The target is a bacterial DUF2441 domain-containing protein.

Target sequence: MPNKYFFACSYPLEVGSVILPGNWGRIVGMYNTNGFGNPWIQYREDVFERVRRDEYPNLPSRLQSIFLCDSIENLREFLRVTNRAFDLTYEVSLVDPAEPVHRGCLSLLDFESKEGIDNFTRKAGLYWSGIGITRPEIVTTSRVRIDARI

Starting minibinder sequence: SKIEEIIKKISKLFKIETPDVKDFNLKERFELADELSNFANRAILQIEALKAGNGFVSESEIKYLENAKKARKEAKELFKVLRSQ

Co-folded model of the target and the binder:
Amino acid sequence: MPNKYFFACSYPLEVGSVILPGNWGRIVGMYNTNGFGNPWIQYREDVFERVRRDEYPNLPSRLQSIFLCDSIENLREFLRVTNRAFDLTYEVSLVDPAEPVHRGCLSLLDFESKEGIDNFTRKAGLYWSGIGITRPEIVTTSRVRIDARI
Amino acid sequence: SKIEEIIKKISKLFKIETPDVKDFNLKERFELADELSNFANRAILQIEALKAGNGFVSESEIKYLENAKKARKEAKELFKVLRSQ
């Protein structure tokens, strides 16, 4: 198991602090109540969670997880592709080694202009199976400790 | 310029290095404005979600949230100025 992961966010974190998983699930929930965000993101997340629950129940729920990169190169690529040049970046470690960890492919989450809704069920299956990872992300229900700012 | 002033205000609110936009064309300036707006929106959502989950946030997180909301307002003004070009 790697000892070192990488995390990007838009607000400052203190070294030594511990970050709880699950904030993404709360953010997705806020998309509908505030009129902010893309409701297709909530739909996508619902499909991915349904497929996980039905076919991969031991893997971590994206809605209950924190998202990390397993290398600085993957972190840099993530920032570049998503236009996040101002994000604060950190070296981090997992606090709870018994919690599940999944390595999934971020590119399977992308919206394509001609895709129908049914395509997300197929993409979710690929995501949870771990096949064809071109843009890796780490999903875990572990707490995360901030080890250093980078 | 008015554009540079607004970008500087946003940069100070987030305590980041002010981007040098001297050689940016209009498309690049719109892309930067979009990036700054999205950064502010993400900061707001992340802290609001943290508060919803924990029931509180620290005083420094409250101040950063206030700054992120001000930055979002400045980003809206930046888009208004850019659209008038």

All structures and outcomes here come from computer prediction, and none has been measured in an experiment.

## Trial 1: Three sites on helix 2

With E35->S + F39->L + Q46->M, the binder is predicted to bind far more weakly than its parent, the starting design. S35 hydrogen-bonds to the backbone of target N83 instead of A85, and L39 keeps the old contacts with target S10 and F86. Methionine at 46 still touches target Y11 but cannot reproduce glutamine's hydrogen bonds to S10. The backbone bonds from binder positions 46 and 50 to target N23 also disappear. These polar losses may be costly, though no single substitution can be blamed.

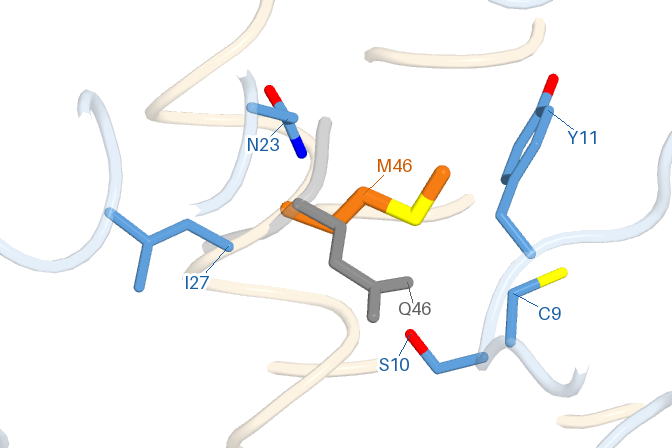
Q46->M near target S10, Y11 and N23, with the old side chain in gray, the new one in orange and target residues in blue. In every panel, a dashed line is a polar contact in that particular model; the description keeps to bonds found in a majority of the models.

## Trial 2: Position 45

L45->V leaves predicted binding about the same. On binder helix 2, leucine rests against a hydrophobic patch formed by target I27, M30 and F36. The shorter valine reaches I27 and F36 but not M30, which suggests that this last contact is dispensable. The parent keeps leucine.

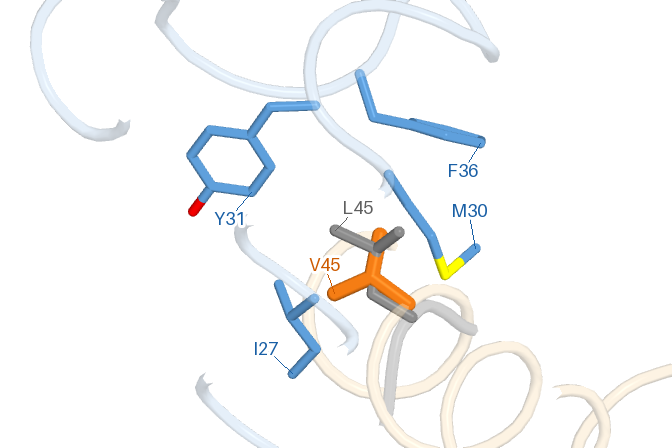
L45->V beside target I27, M30 and F36.

## Trial 3: Positions 42, 47 and 53

R42->E + I47->W + G53->D is predicted to weaken binding greatly. In the parent's helix 2, R42 forms a salt bridge with target D87, I47 touches target Y11, and G53 grazes target R26. The variant cannot be placed reliably on the target, so its contacts are unknown. Reversing the charge near D87 and adding bulk near Y11 are both plausible causes.

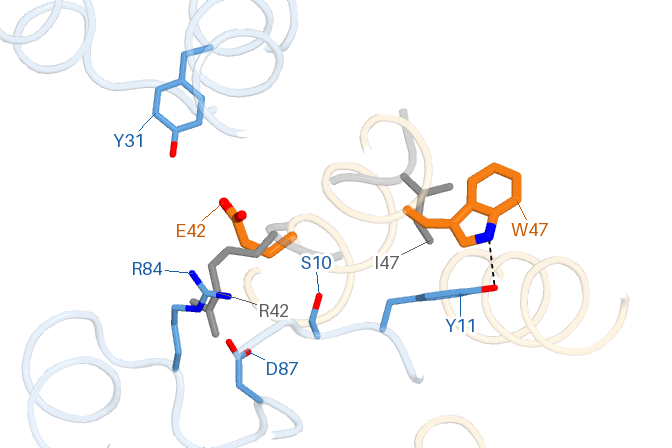
R42->E and I47->W with target Y11, R84 and D87.

## Trial 4: Positions 41, 45 and 49

Much weaker binding is predicted for N41->E + L45->M + A49->L. Binder N41 has no persistent target contact, whereas L45 occupies the hydrophobic patch and A49 lies against target R26 and I27. Leucine may be too large for the alanine's place, but the modelled complex is too uncertain to confirm this.

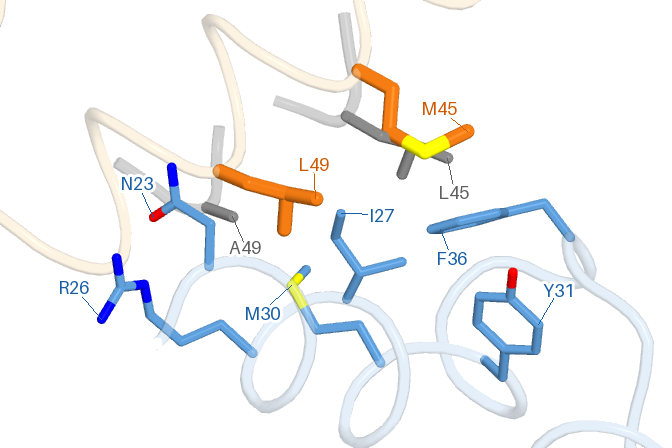
A49->L and L45->M near target R26, I27, M30 and F36.

## Trial 5: Lysine at 42

The binder carrying R42->K is predicted to bind much more weakly. Lysine remains close to the like-charged target R84 but loses the salt bridge to D87. Binder A43 and Q46 also give up hydrogen bonds to target S10. Positive charge alone is evidently insufficient: arginine's longer reach and broad guanidinium group probably allow a pairing with D87 that lysine misses.

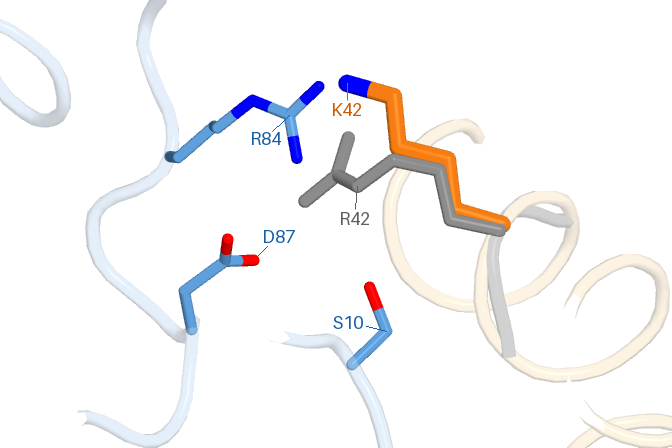
R42->K with target S10, R84 and D87.

## Trial 6: Position 50

L50->Y makes little difference to predicted binding. Tyrosine preserves this helix 2 position's backbone hydrogen bond to target N23 and adds side-chain contact with target L20 and N23. Around target S10, binder R42 gains a hydrogen bond while A43 and Q46 lose bonds. The extra contact brings no net benefit, and the parent stands.

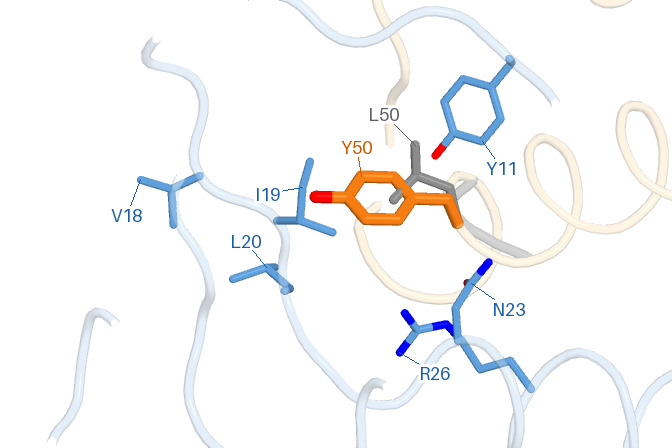
L50->Y beside target L20, N23 and R26.

## Trial 7: Positions 19, 36 and 39

For P19->F + L36->I + F39->R, predicted binding is far weaker. All three parent residues surround target F86, P19 from a loop and the others from helix 2. F19 and R39 still touch it, and R39 hydrogen-bonds to its backbone, but binder I36 and I16 lose contact. Hydrogen bonds to target S10 shift as in trial 6. A disrupted hydrophobic pocket around F86 is a likely explanation.

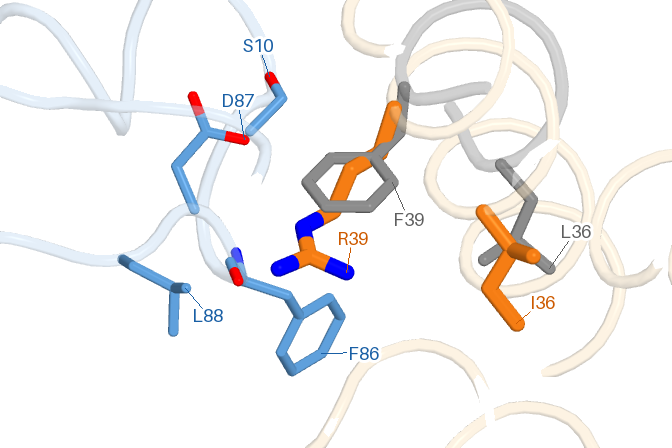
F39->R and L36->I near target S10, F86 and D87.

## Trial 8: Glutamate at 42

R42->E on its own is predicted to bind more weakly. Glutamate trades the salt bridge with target D87 for one with target R84. Binder D34 and N38 gain hydrogen bonds to target N83, while E35 loses its contacts with N83 and A85. Relieving the like-charge pairing with R84 apparently does not compensate. Both lysine and glutamate lose the D87 bridge, which points to its importance.

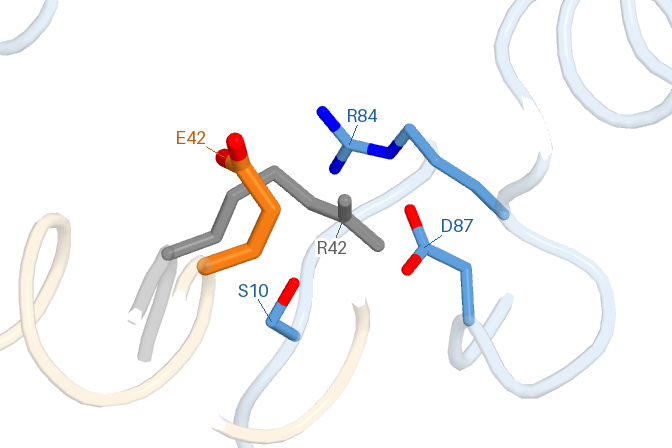
R42->E with target S10, R84 and D87.

## Trial 9: Positions 36, 45 and 49

L36->W + L45->W + A49->S gives a binder predicted to bind far more weakly. W36 still meets target F86, and W45 meets I27 and F36 but not M30. S49 adds hydrogen bonds to target N23 and R26. Elsewhere, however, binder P19 leaves F86 and Q46 loses its bonds to target S10. The bulky tryptophans may displace the helix, although their effects cannot be separated from serine's.

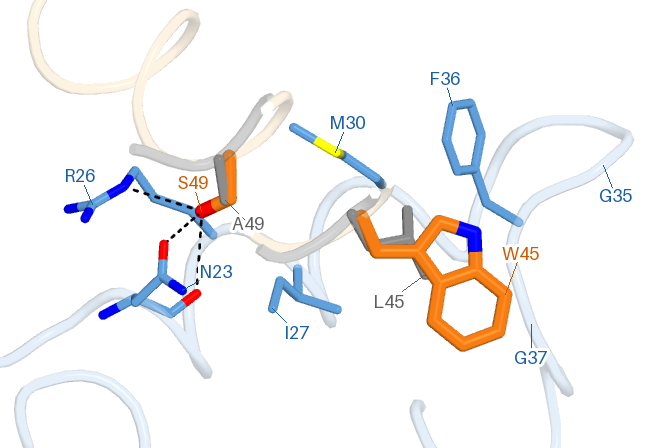
A49->S and L45->W near target N23, R26, I27 and F36.

## Trial 10: Position 46

Q46->K is predicted to weaken binding. Lysine keeps the contact with target Y11 and the backbone bond to N23, and also reaches C9. It forms neither of glutamine's hydrogen bonds to the backbone and side chain of target S10. A neutral amide, able to both donate and accept, seems better suited here than a charged amine.

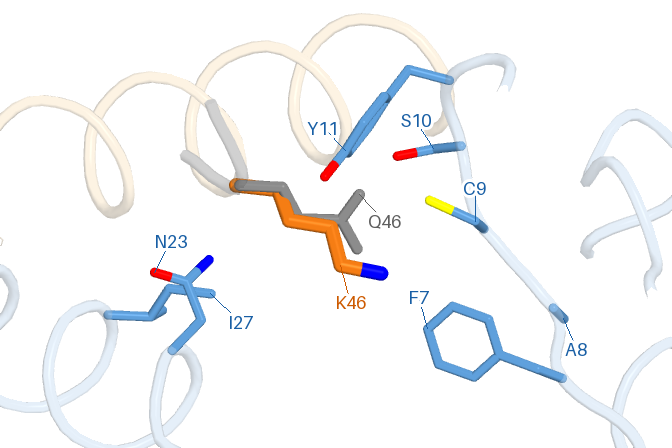
Q46->K beside target C9, S10, Y11 and N23.

## Trial 11: Position 53

With G53->F, the design is predicted to bind more weakly. Phenylalanine turns a glancing approach to target R26 into firm contact, but binder Q46 loses its hydrogen bond to the target S10 backbone, and L50 its bond to target N23. The ring may wedge this end of helix 2 out of position.

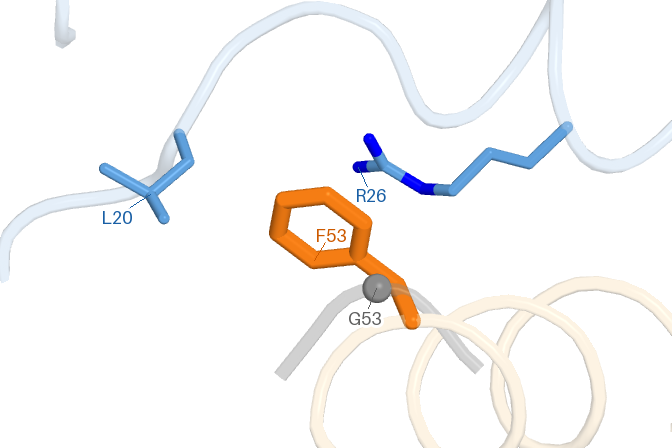
G53->F near target L20 and R26.

## Trial 12: Position 35

E35->Q is predicted to bind more tightly and becomes the parent. Glutamine retains contact with target N83 and F86, and hydrogen-bonds to N83 in place of the A85 backbone. Binder T18 also comes to touch F86, and binder R72 reaches target F36. An uncharged amide may pair better with asparagine and cost less to bury beside an aromatic ring.

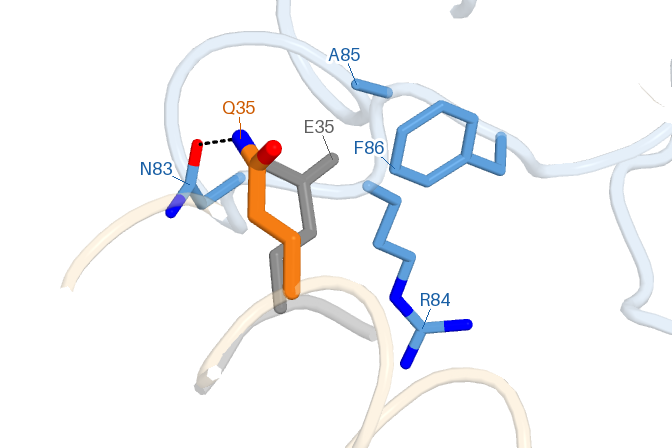
E35->Q beside target N83, A85 and F86.

## Trial 13: Position 47

Tighter binding is predicted for I47->L, which is carried forward alongside Q35. Both side chains lie against target Y11, and binder T18 loses its recent contact with F86, so the contacts do not explain the gain. Leucine generally suits a helix better than beta-branched isoleucine, and may also fit the ring more comfortably.

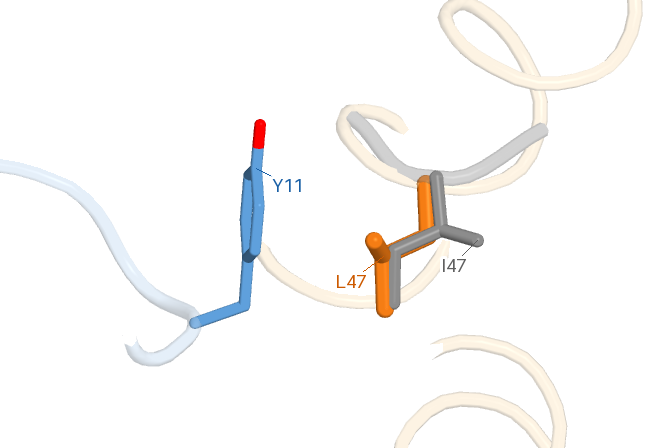
I47->L beside target Y11.

## Trial 14: Positions 35, 39 and 46

Q35->N + F39->Y + Q46->F is predicted to bind much more weakly than this parent. N35 keeps the same target partners. Y39 gains a hydrogen bond to the target S10 backbone but loses contact with L88, while F46 cannot make glutamine's bond to that backbone. New contacts from binder E48 to target M30 and binder E61 to target Y11 do not rescue the design. Losing Q46 may matter, as in trial 10, but is not isolated here.

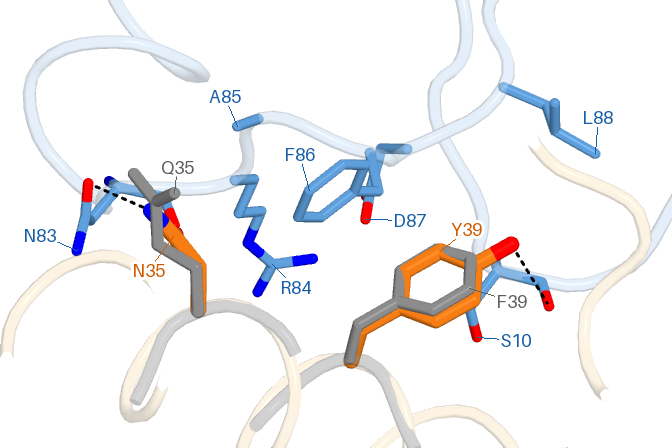
F39->Y and Q35->N near target S10, N83, F86 and L88.

## Trial 15: Positions 49, 50 and 57

The combination A49->G + L50->A + V57->I is predicted to bind more tightly, and all three substitutions enter the parent. G49 gives up alanine's side-chain contacts with target R26 and I27 but keeps the backbone hydrogen bond to R26. A50 likewise keeps its bond to target N23. Loop position 57 makes no lasting target contact before or after. Smaller side chains may let helix 2 settle against the target helix, but no new contact accounts for the gain, and the credit belongs to the group.

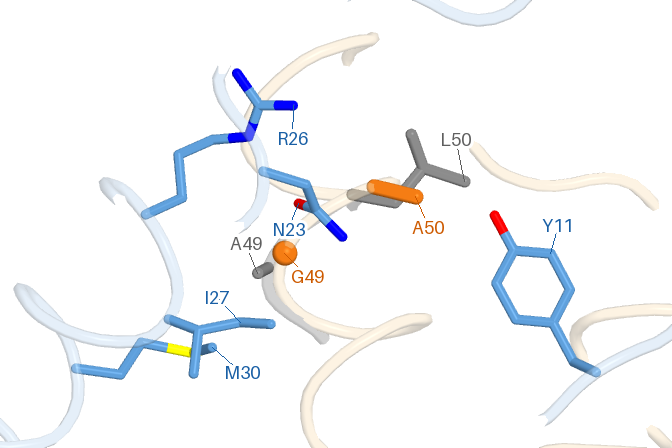
A49->G and L50->A near target N23, R26 and I27.

## Trial 16: Positions 19, 36 and 64

P19->D + L36->I + Y64->H is predicted to bind more weakly. I36 still touches target F86. On helix 3, H64 retains tyrosine's contacts with target Y11 and P12 and its hydrogen bond to the S10 backbone. The visible loss is at 19, where aspartate no longer contacts F86. A charged group probably lines this pocket poorly, though the other substitutions may contribute.

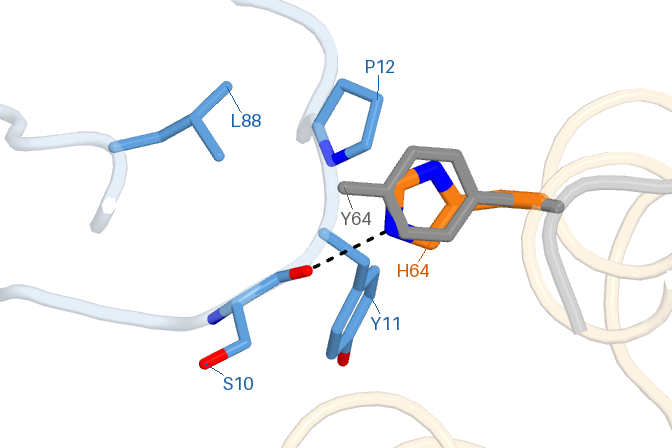
Y64->H beside target S10, Y11 and P12.

## What the predictions favor

The best design comes from trial 15. It carries E35->Q + I47->L + A49->G + L50->A + V57->I and is predicted to bind far more tightly than the starting design, with a confidently modelled interface.

Final sequence: SKIEEIIKKISKLFKIETPDVKDFNLKERFELADQLSNFANRAILQLEGAKAGNGFISESEIKYLENAKKARKEAKELFKVLRSQ

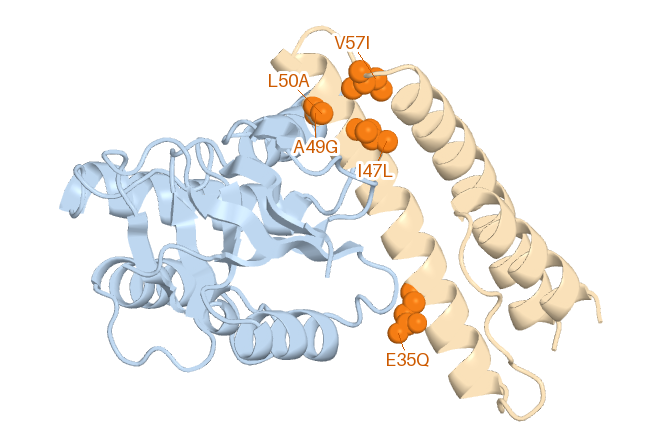
The whole final complex, with the target in pale blue, the binder in pale orange and side chains that differ from the start as orange spheres.

The predictions favor a hydrophobic pocket around target F86, supplied by binder I16, P19, L32, L36 and F39. They favor specific polar partners nearby: glutamine at binder position 35 for target N83, arginine at 42 for D87, and glutamine at 46 for the S10 backbone. Target Y11 is covered by binder Q46, L47 and Y64, with leucine preferred to isoleucine at 47.

Against the target helix, a medium-sized aliphatic residue at binder position 45 serves I27 and neighboring F36. Small residues at 49 and 50, tested together with I57, preserve the backbone bonds to target R26 and N23, although 50 also tolerates tyrosine.

The predictions discourage replacing binder R42 or Q46, adding bulk at 53 and, less certainly because these changes came in combinations, enlarging 49 or putting charges around target F86. Added contacts bring no predicted benefit when they come at the expense of the hydrogen bonds and salt bridge already in place.